# Reading a nanobody interface on a Legionella SnoaL-like domain protein

The starting design was a nanobody (VHH) that sat against a SnoaL-like domain protein from Legionella, with its CDR1 and CDR3 loops meeting a helix, a strand and the neighbouring loops.

Target sequence: MSNISKIAENLQTIKQHFDYEASHDIDKIITTYTDDVIWEAPARHFKVSGKKQVAAHYRALFATLKDVSAELFTQFATEDYVFDDRLMQFTIITSENIWSAQMGDTIKQRLVHLFEMRDGKISKETAYELWEIVKK

Starting nanobody: DVQLQASGGGSVQAGGSLRLSCVASQNLTQFFFLGWYRQVPGSQRERVALIAGGNTKYAGSVEGRFTISRDNAKNSIYLQMNNLKPEDSAVYYCRAAFDKDYWGQGTQVTVSS

Backbone model:
Amino acid sequence: MSNISKIAENLQTIKQHFDYEASHDIDKIITTYTDDVIWEAPARHFKVSGKKQVAAHYRALFATLKDVSAELFTQFATEDYVFDDRLMQFTIITSENIWSAQMGDTIKQRLVHLFEMRDGKISKETAYELWEIVKK
Amino acid sequence: DVQLQASGGGSVQAGGSLRLSCVASQNLTQFFFLGWYRQVPGSQRERVALIAGGNTKYAGSVEGRFTISRDNAKNSIYLQMNNLKPEDSAVYYCRAAFDKDYWGQGTQVTVSS
Repeated sequence: MSNISKIAENLQTIKQHFDYEASHDIDKIITTYTDDVIWEAPARHFKVSGKKQVAAHYRALFATLKDVSAELFTQFATEDYVFDDRLMQFTIITSENIWSAQMGDTIKQRLVHLFEMRDGKISKETAYELWEIVKK
Repeated sequence: DVQLQASGGGSVQAGGSLRLSCVASQNLTQFFFLGWYRQVPGSQRERVALIAGGNTKYAGSVEGRFTISRDNAKNSIYLQMNNLKPEDSAVYYCRAAFDKDYWGQGTQVTVSS
């Protein structure tokens, strides 16, 4: 497989990954990962590994928010990595949440992902999160 | 499943200090929420301190006196309690949560005047 084909494959996997996230389809999200995936958000000391724990992470995350939208700023790939820089917006639907927001608040979150890729799947996902709370 | 073991409670005179500890059976990095709660007989359990997404929050009655912290290498959550008052007397429970809540068994704190 040529270098261009590997890069295109990685970009297609990441496109599918975000499409599945947008539909909250956890079973399909998990298909984009390797069995030994690591998922982490270092700023909040969060790290899980393996598809089972990553699925639990998405269940817990999707329980806290609704009305998700995204604006992509920059995305590029190599044979081994995909970089993705985007702005997410969503509404908080729980009184307890990782953003320390009130129920009904809107979060604007600048979210930088570094995806490590292996055999066209995500082997590590690192999320760098910076957010602000927009009161309802 | 995850098990939490709370310790460090005891009897102390007003103005004193205690440090509560809570040891988890699994890595703390898998949780969204780590906290300490307290309950007196006949009342609902109240939140004392919370770590959520790298931020800390405190009940107004303990702010400035209590500090929650974590040590991921020891799978431990702590509550440093300074300048204790009789109204701080309660059973203290640690909590770890993301898709489920896990609770410690509680540790008694008794503050005498």

Positions are numbered sequentially along each chain, without an antibody numbering scheme. All structures and binding effects here are model predictions, and experiments might show something different.

In CDR1, the binder's T29 rested on target H45 and formed a backbone-to-backbone hydrogen bond with target K47. Its F32 lay against target F46, H57, A60 and I98, and its F33 against target E96 and N97. From CDR3, F98 covered the target helix at A56, H57 and A60. Two binder arginines, R47 in the framework and R95 in CDR3, formed salt bridges with target E96.

Each variant was made from the working design, meaning the best one so far, and compared with it. Substitutions always refer to the binder.

## Around target E96

With L50D in CDR2, predicted binding was essentially unchanged. The leucine had only grazed target E96, and the aspartate made no lasting contact with the target, so there was probably little to lose. Elsewhere, binder F98 picked up target V48. The working design kept its leucine.

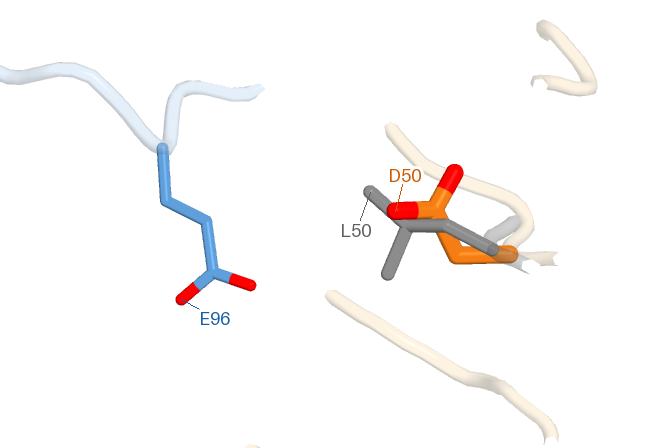
L50D near target E96, with the old side chain in gray, the new one in orange and the target in blue. Here and below, any dashes link polar atoms that lie close in one sampled model; the text goes by what most predictions agree on, which may be fewer bonds.

L50M, at the same position, left the modelled interaction about as strong as before. Methionine did settle against target E96, and binder F98 again reached target V48. An added contact need not bring a benefit, and L50 stayed.

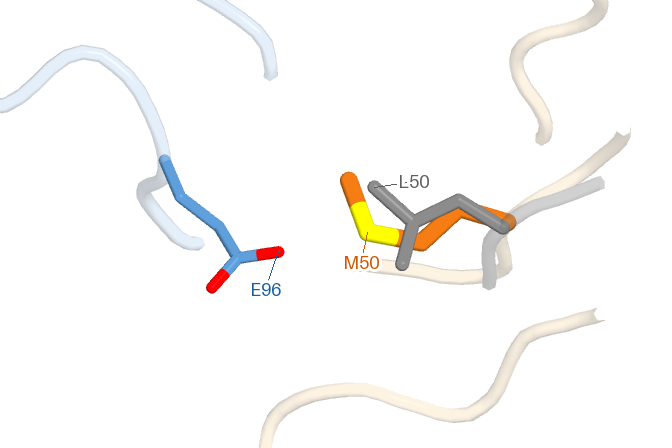
L50M beside target E96.

R95Q in CDR3 was predicted to destabilize the complex severely. The arginine had paired with target E96, and with glutamine the nanobody could no longer be placed reliably. Glutamine can donate hydrogen bonds but is shorter and uncharged, which suggests that the charge pair was an anchor. The arginine was retained.

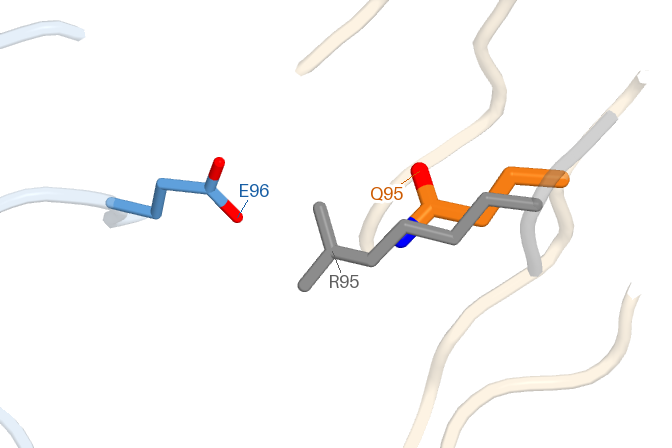
R95Q and target E96.

## The rim of the interface

T29W in CDR1 made predicted binding much weaker. Threonine had leaned on target H45 while its backbone bonded to K47 on the target strand, whereas the tryptophan variant had no dependable binding position. A broad, rigid ring may be hard to accommodate where two backbones come so close. It was not carried forward.

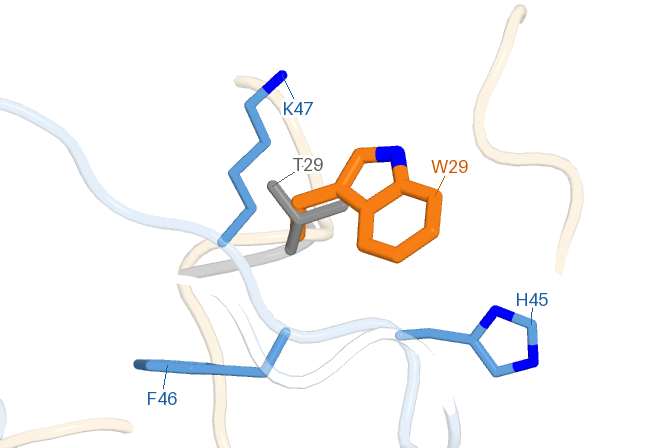
T29W with target H45, F46 and K47.

The CDR2 substitution N55Y was expected to hurt. Asparagine had lightly brushed target S100 and W131, and tyrosine lay against W131 alone. Aromatic rings often pair well, so this contact does not explain the loss. The working design kept N55.

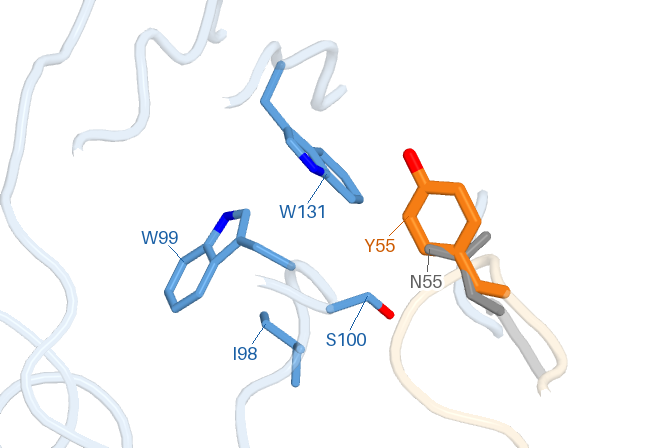
N55Y near target I98, W99, S100 and W131.

D99E in CDR3 had no clear effect on predicted binding. The aspartate had been just within reach of target A56 and R59, while the longer glutamate contacted both and formed a salt bridge with R59. An acid suits that neighbour, but the extra reach brought no evident advantage, and D99 remained.

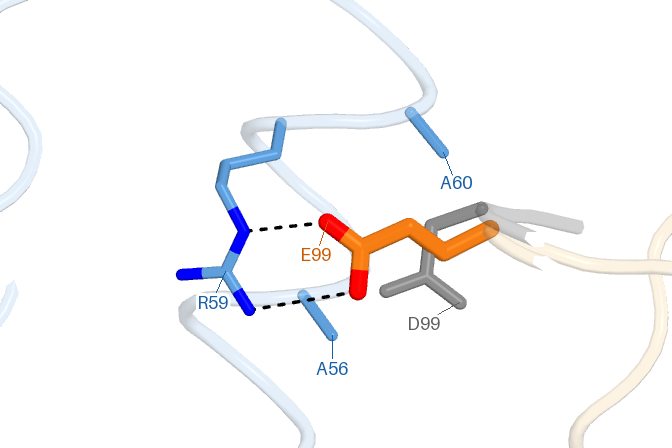
D99E facing target A56, R59 and A60.

With F31W in CDR1, the modelled interaction got weaker. Phenylalanine had made only glancing contact with target F46, yet the tryptophan variant could not be positioned with confidence. The larger ring may have disturbed the loop's own shape, though the contacts cannot establish that. F31 was kept.

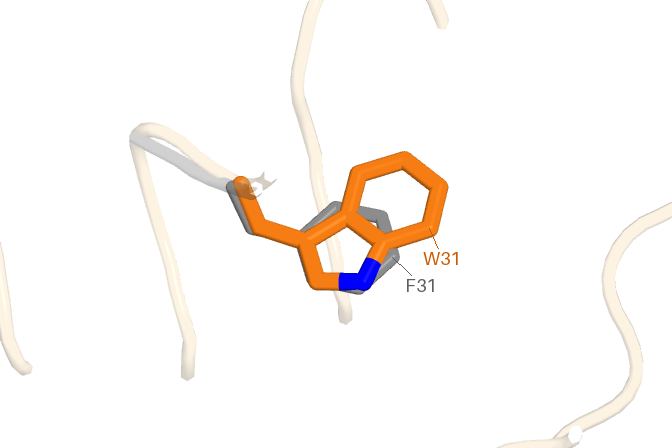
F31W, with no target residue close enough to be drawn.

## The patch around target F46 and A60

F32R in CDR1 was predicted to stabilize the complex. Phenylalanine had contacted target F46, H57, A60 and I98, while arginine kept only A60 and came near the like-charged target R44. Those changes look unfavorable and do not account for the gain. Binder F98 did gain target V48, and binder D99 settled against target A56, so a small shift in how CDR3 sat may have contributed. This variant became the working design.

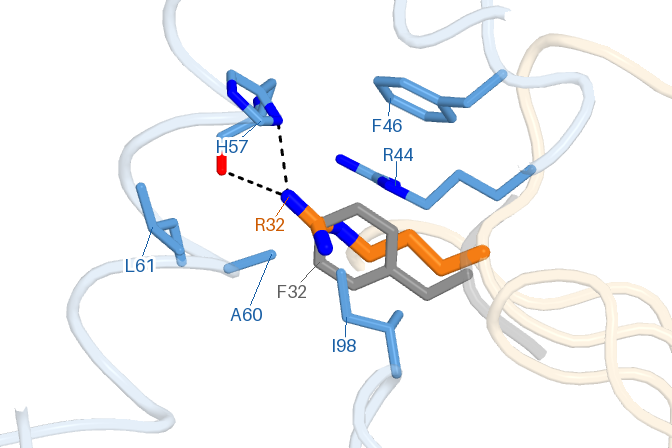
F32R among target R44, F46, H57, A60, L61 and I98.

R32Y/G54P, which changed CDR1 and CDR2 together, gave stronger predicted binding. Tyrosine removed the positive charge near target R44, contacted target F46, A60 and I98, and hydrogen-bonded to both the side chain and the backbone of target H57. At position 54, glycine had scarcely reached target A43 and R44, whereas proline rested against R44 and W131 and may also have stiffened the loop.

Elsewhere, binder F98 gained contact with target A60, and binder T29 lost its packing against target K47. Both substitutions were plausible contributors, but neither was tested alone, so the credit cannot be divided. The pair was carried forward.

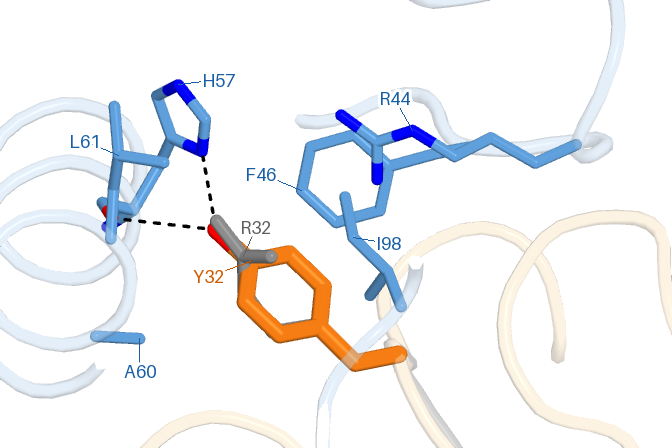
R32Y with target R44, F46, H57, A60, L61 and I98.

## CDR3 and CDR1 along the helix and loops

R95K was expected to hurt binding. Where arginine had formed a salt bridge with target E96, lysine made only marginal contact. The charge was the same, so arginine's longer reach or its flat guanidinium group probably mattered. The working design kept R95.

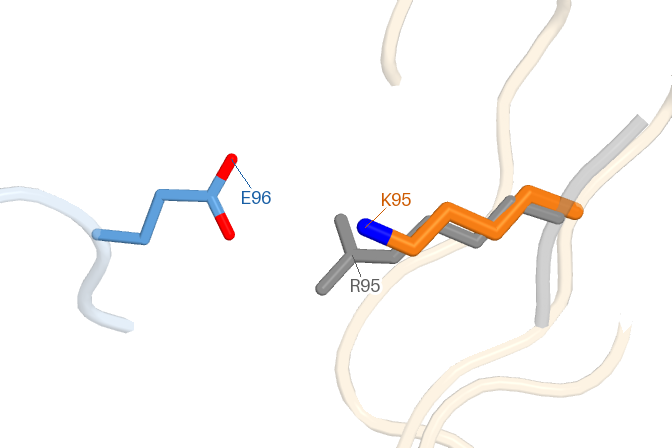
R95K and target E96.

After Y32E, predicted binding stayed about level. Glutamate gave up the hydrogen bonds to target H57 and the contact with A60, but still touched F46 and I98 and formed a salt bridge with target R44. Binder T29 regained target K47, binder N55 hydrogen-bonded to target S100, and binder F33 lost a contact with target I98. These gains and losses apparently cancelled, so an aromatic ring was not essential here. Y32 stayed in place.

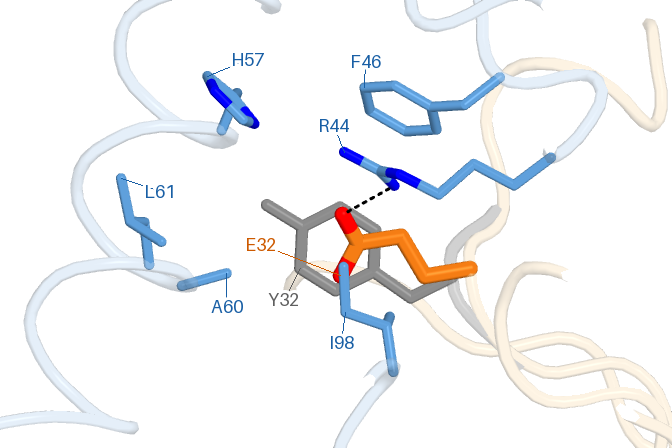
Y32E among target R44, F46, H57, A60, L61 and I98.

F98L in CDR3 made the modelled interaction much stronger. Phenylalanine had touched target F46, V48, A56, H57 and A60, and leucine kept all but V48. Binder Y32 now also lay against target H57 and binder N55 hydrogen-bonded to target S100, while binder R70 lost contact with target H45.

One reading is that the smaller, branched side chain fitted the helix face more comfortably and let neighbouring residues settle in, although the contacts alone hardly explain so large a gain. L98 joined the working design.

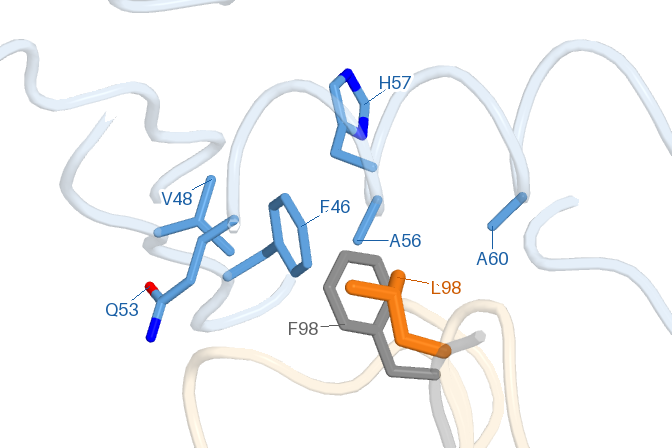
F98L against target F46, V48, Q53, A56, H57 and A60.

Next door, D99F was predicted to destabilize the complex greatly. In the working design, the aspartate by then rested on target A56 and formed a salt bridge with target R59. With phenylalanine, no trustworthy arrangement of the complex emerged. Replacing the arginine's charge partner with a bulky nonpolar ring was the likely cause, and D99 was retained.

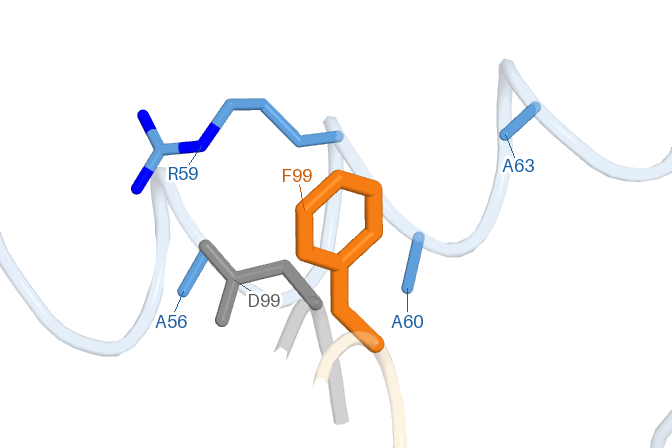
D99F near target A56, R59, A60 and A63.

R95K, now made in the design carrying L98, weakened predicted binding. This time lysine preserved the salt bridge to target E96, so the presence of a bridge did not explain the difference. Arginine can hydrogen-bond to both oxygens of a carboxylate at once, which may be why it was preferred in both backgrounds. R95 stayed.

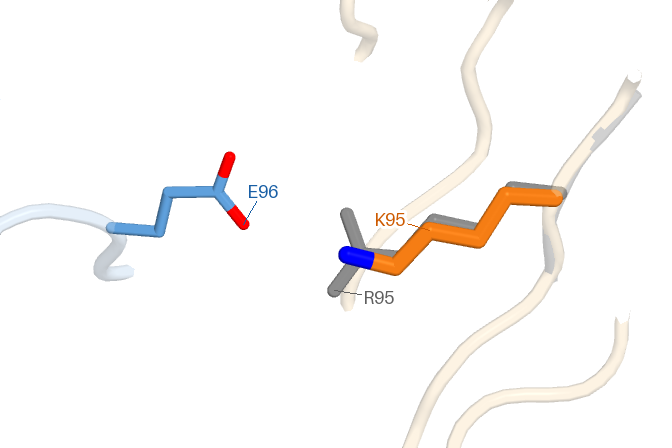
R95K beside target E96.

With D99H, the modelled interaction became weaker. Histidine touched target A56, R59 and A60, but lacked the aspartate's salt bridge to R59. Since glutamate had been tolerated and both ring side chains were not, negative charge appeared to matter more here than added surface. The aspartate was kept.

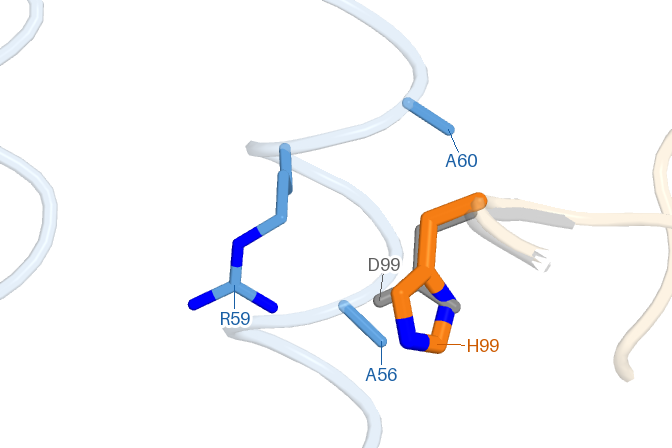
D99H facing target A56, R59 and A60.

## The target strand and the CDR1 and CDR2 contacts

T29R made little difference to predicted binding. Arginine preserved the contact with target H45 and the backbone hydrogen bond to target K47. It also lay along K47, which brought two positive charges close and may have offset the added packing. Unlike tryptophan, this long but flexible side chain was accommodated. The working design kept T29.

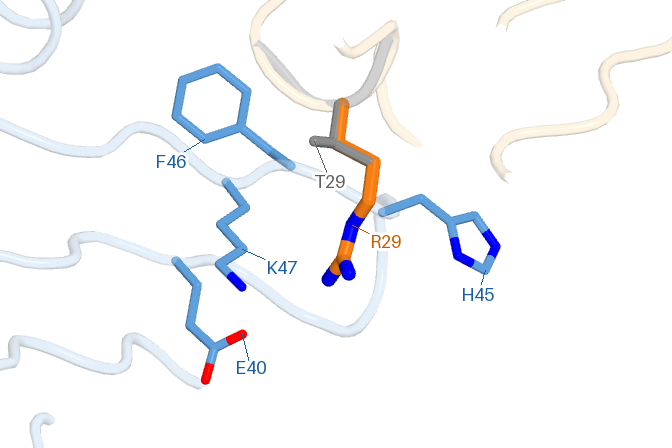
T29R with target E40, H45, F46 and K47.

The double substitution Y32K/F33V in CDR1 was expected to hurt. Lysine retained target A60 and I98 but lost F46 and all interaction with H57, including the hydrogen bonds. Valine touched only target E96, where phenylalanine had also covered N97 and I98. Binder L50 lost its contact with target E96, and binder N55 traded its hydrogen bond to target S100 for one to the backbone of target I98.

The thinner coverage could explain the result, but neither substitution can be blamed alone, especially as a positive residue had earlier been favorable at position 32. Neither was adopted.

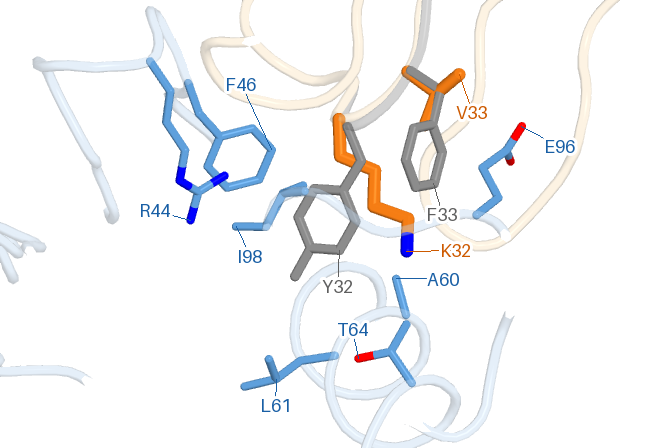
Y32K/F33V with target R44, F46, A60, L61, T64, E96 and I98.

N55H in CDR2 left the predicted stability of the complex much as it was. Histidine exchanged the hydrogen bond to target S100 for contact with target W99, S100 and W131, apparently an even trade. It is smaller than the tyrosine that had fared worse, though the two were tried in different backgrounds. N55 remained.

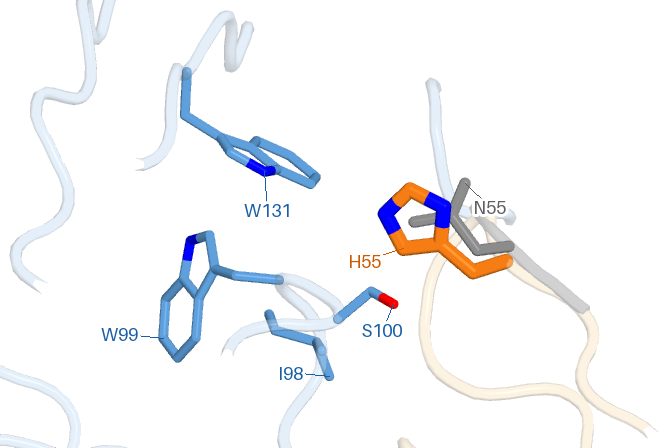
N55H near target I98, W99, S100 and W131.

## What this target wants from a binder

The best design overall carried F32Y/G54P/F98L relative to the start. Its predicted binding was much stronger, and its interface was modelled with confidence.

Final nanobody: DVQLQASGGGSVQAGGSLRLSCVASQNLTQFYFLGWYRQVPGSQRERVALIAGPNTKYAGSVEGRFTISRDNAKNSIYLQMNNLKPEDSAVYYCRAALDKDYWGQGTQVTVSS

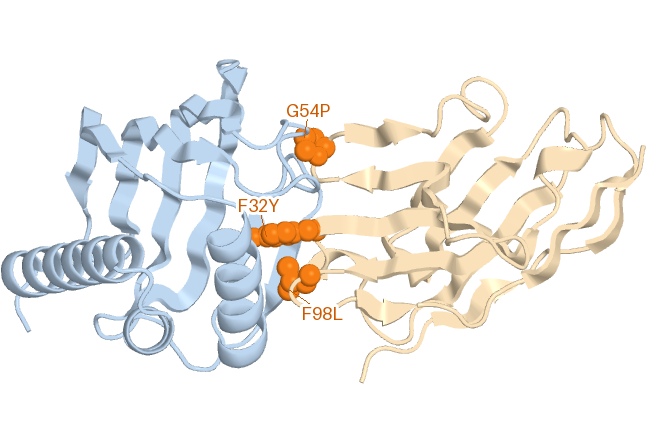
The whole final complex, with the target in pale blue, the binder in pale orange and the side chains that differ from the start as orange spheres.

The predictions favored two charged anchors on the binder. Position 95 needed arginine opposite target E96, which binder R47 also engaged, and position 99 needed an acid opposite target R59. Lysine or glutamine at 95, and phenylalanine or histidine at 99, were substitutions to avoid.

On the patch formed by target F46, A56, H57 and A60, the predictions strongly favored leucine over phenylalanine at binder position 98. Position 32 accepted varied chemistry, with tyrosine bonding to target H57 and glutamate doing about as well while pairing with target R44. Proline at 54, against target R44 and W131, and phenylalanine at 33, over target E96 to I98, belonged to the favored design, though their separate contributions were unknown.

At the rim, the predictions favored preserving the backbone hydrogen bond from binder position 29 to target K47, and avoiding tryptophan at 29 or 31 and tyrosine at 55. Extra contacts at binder positions 29, 50 and 55 brought no predicted gain in binding.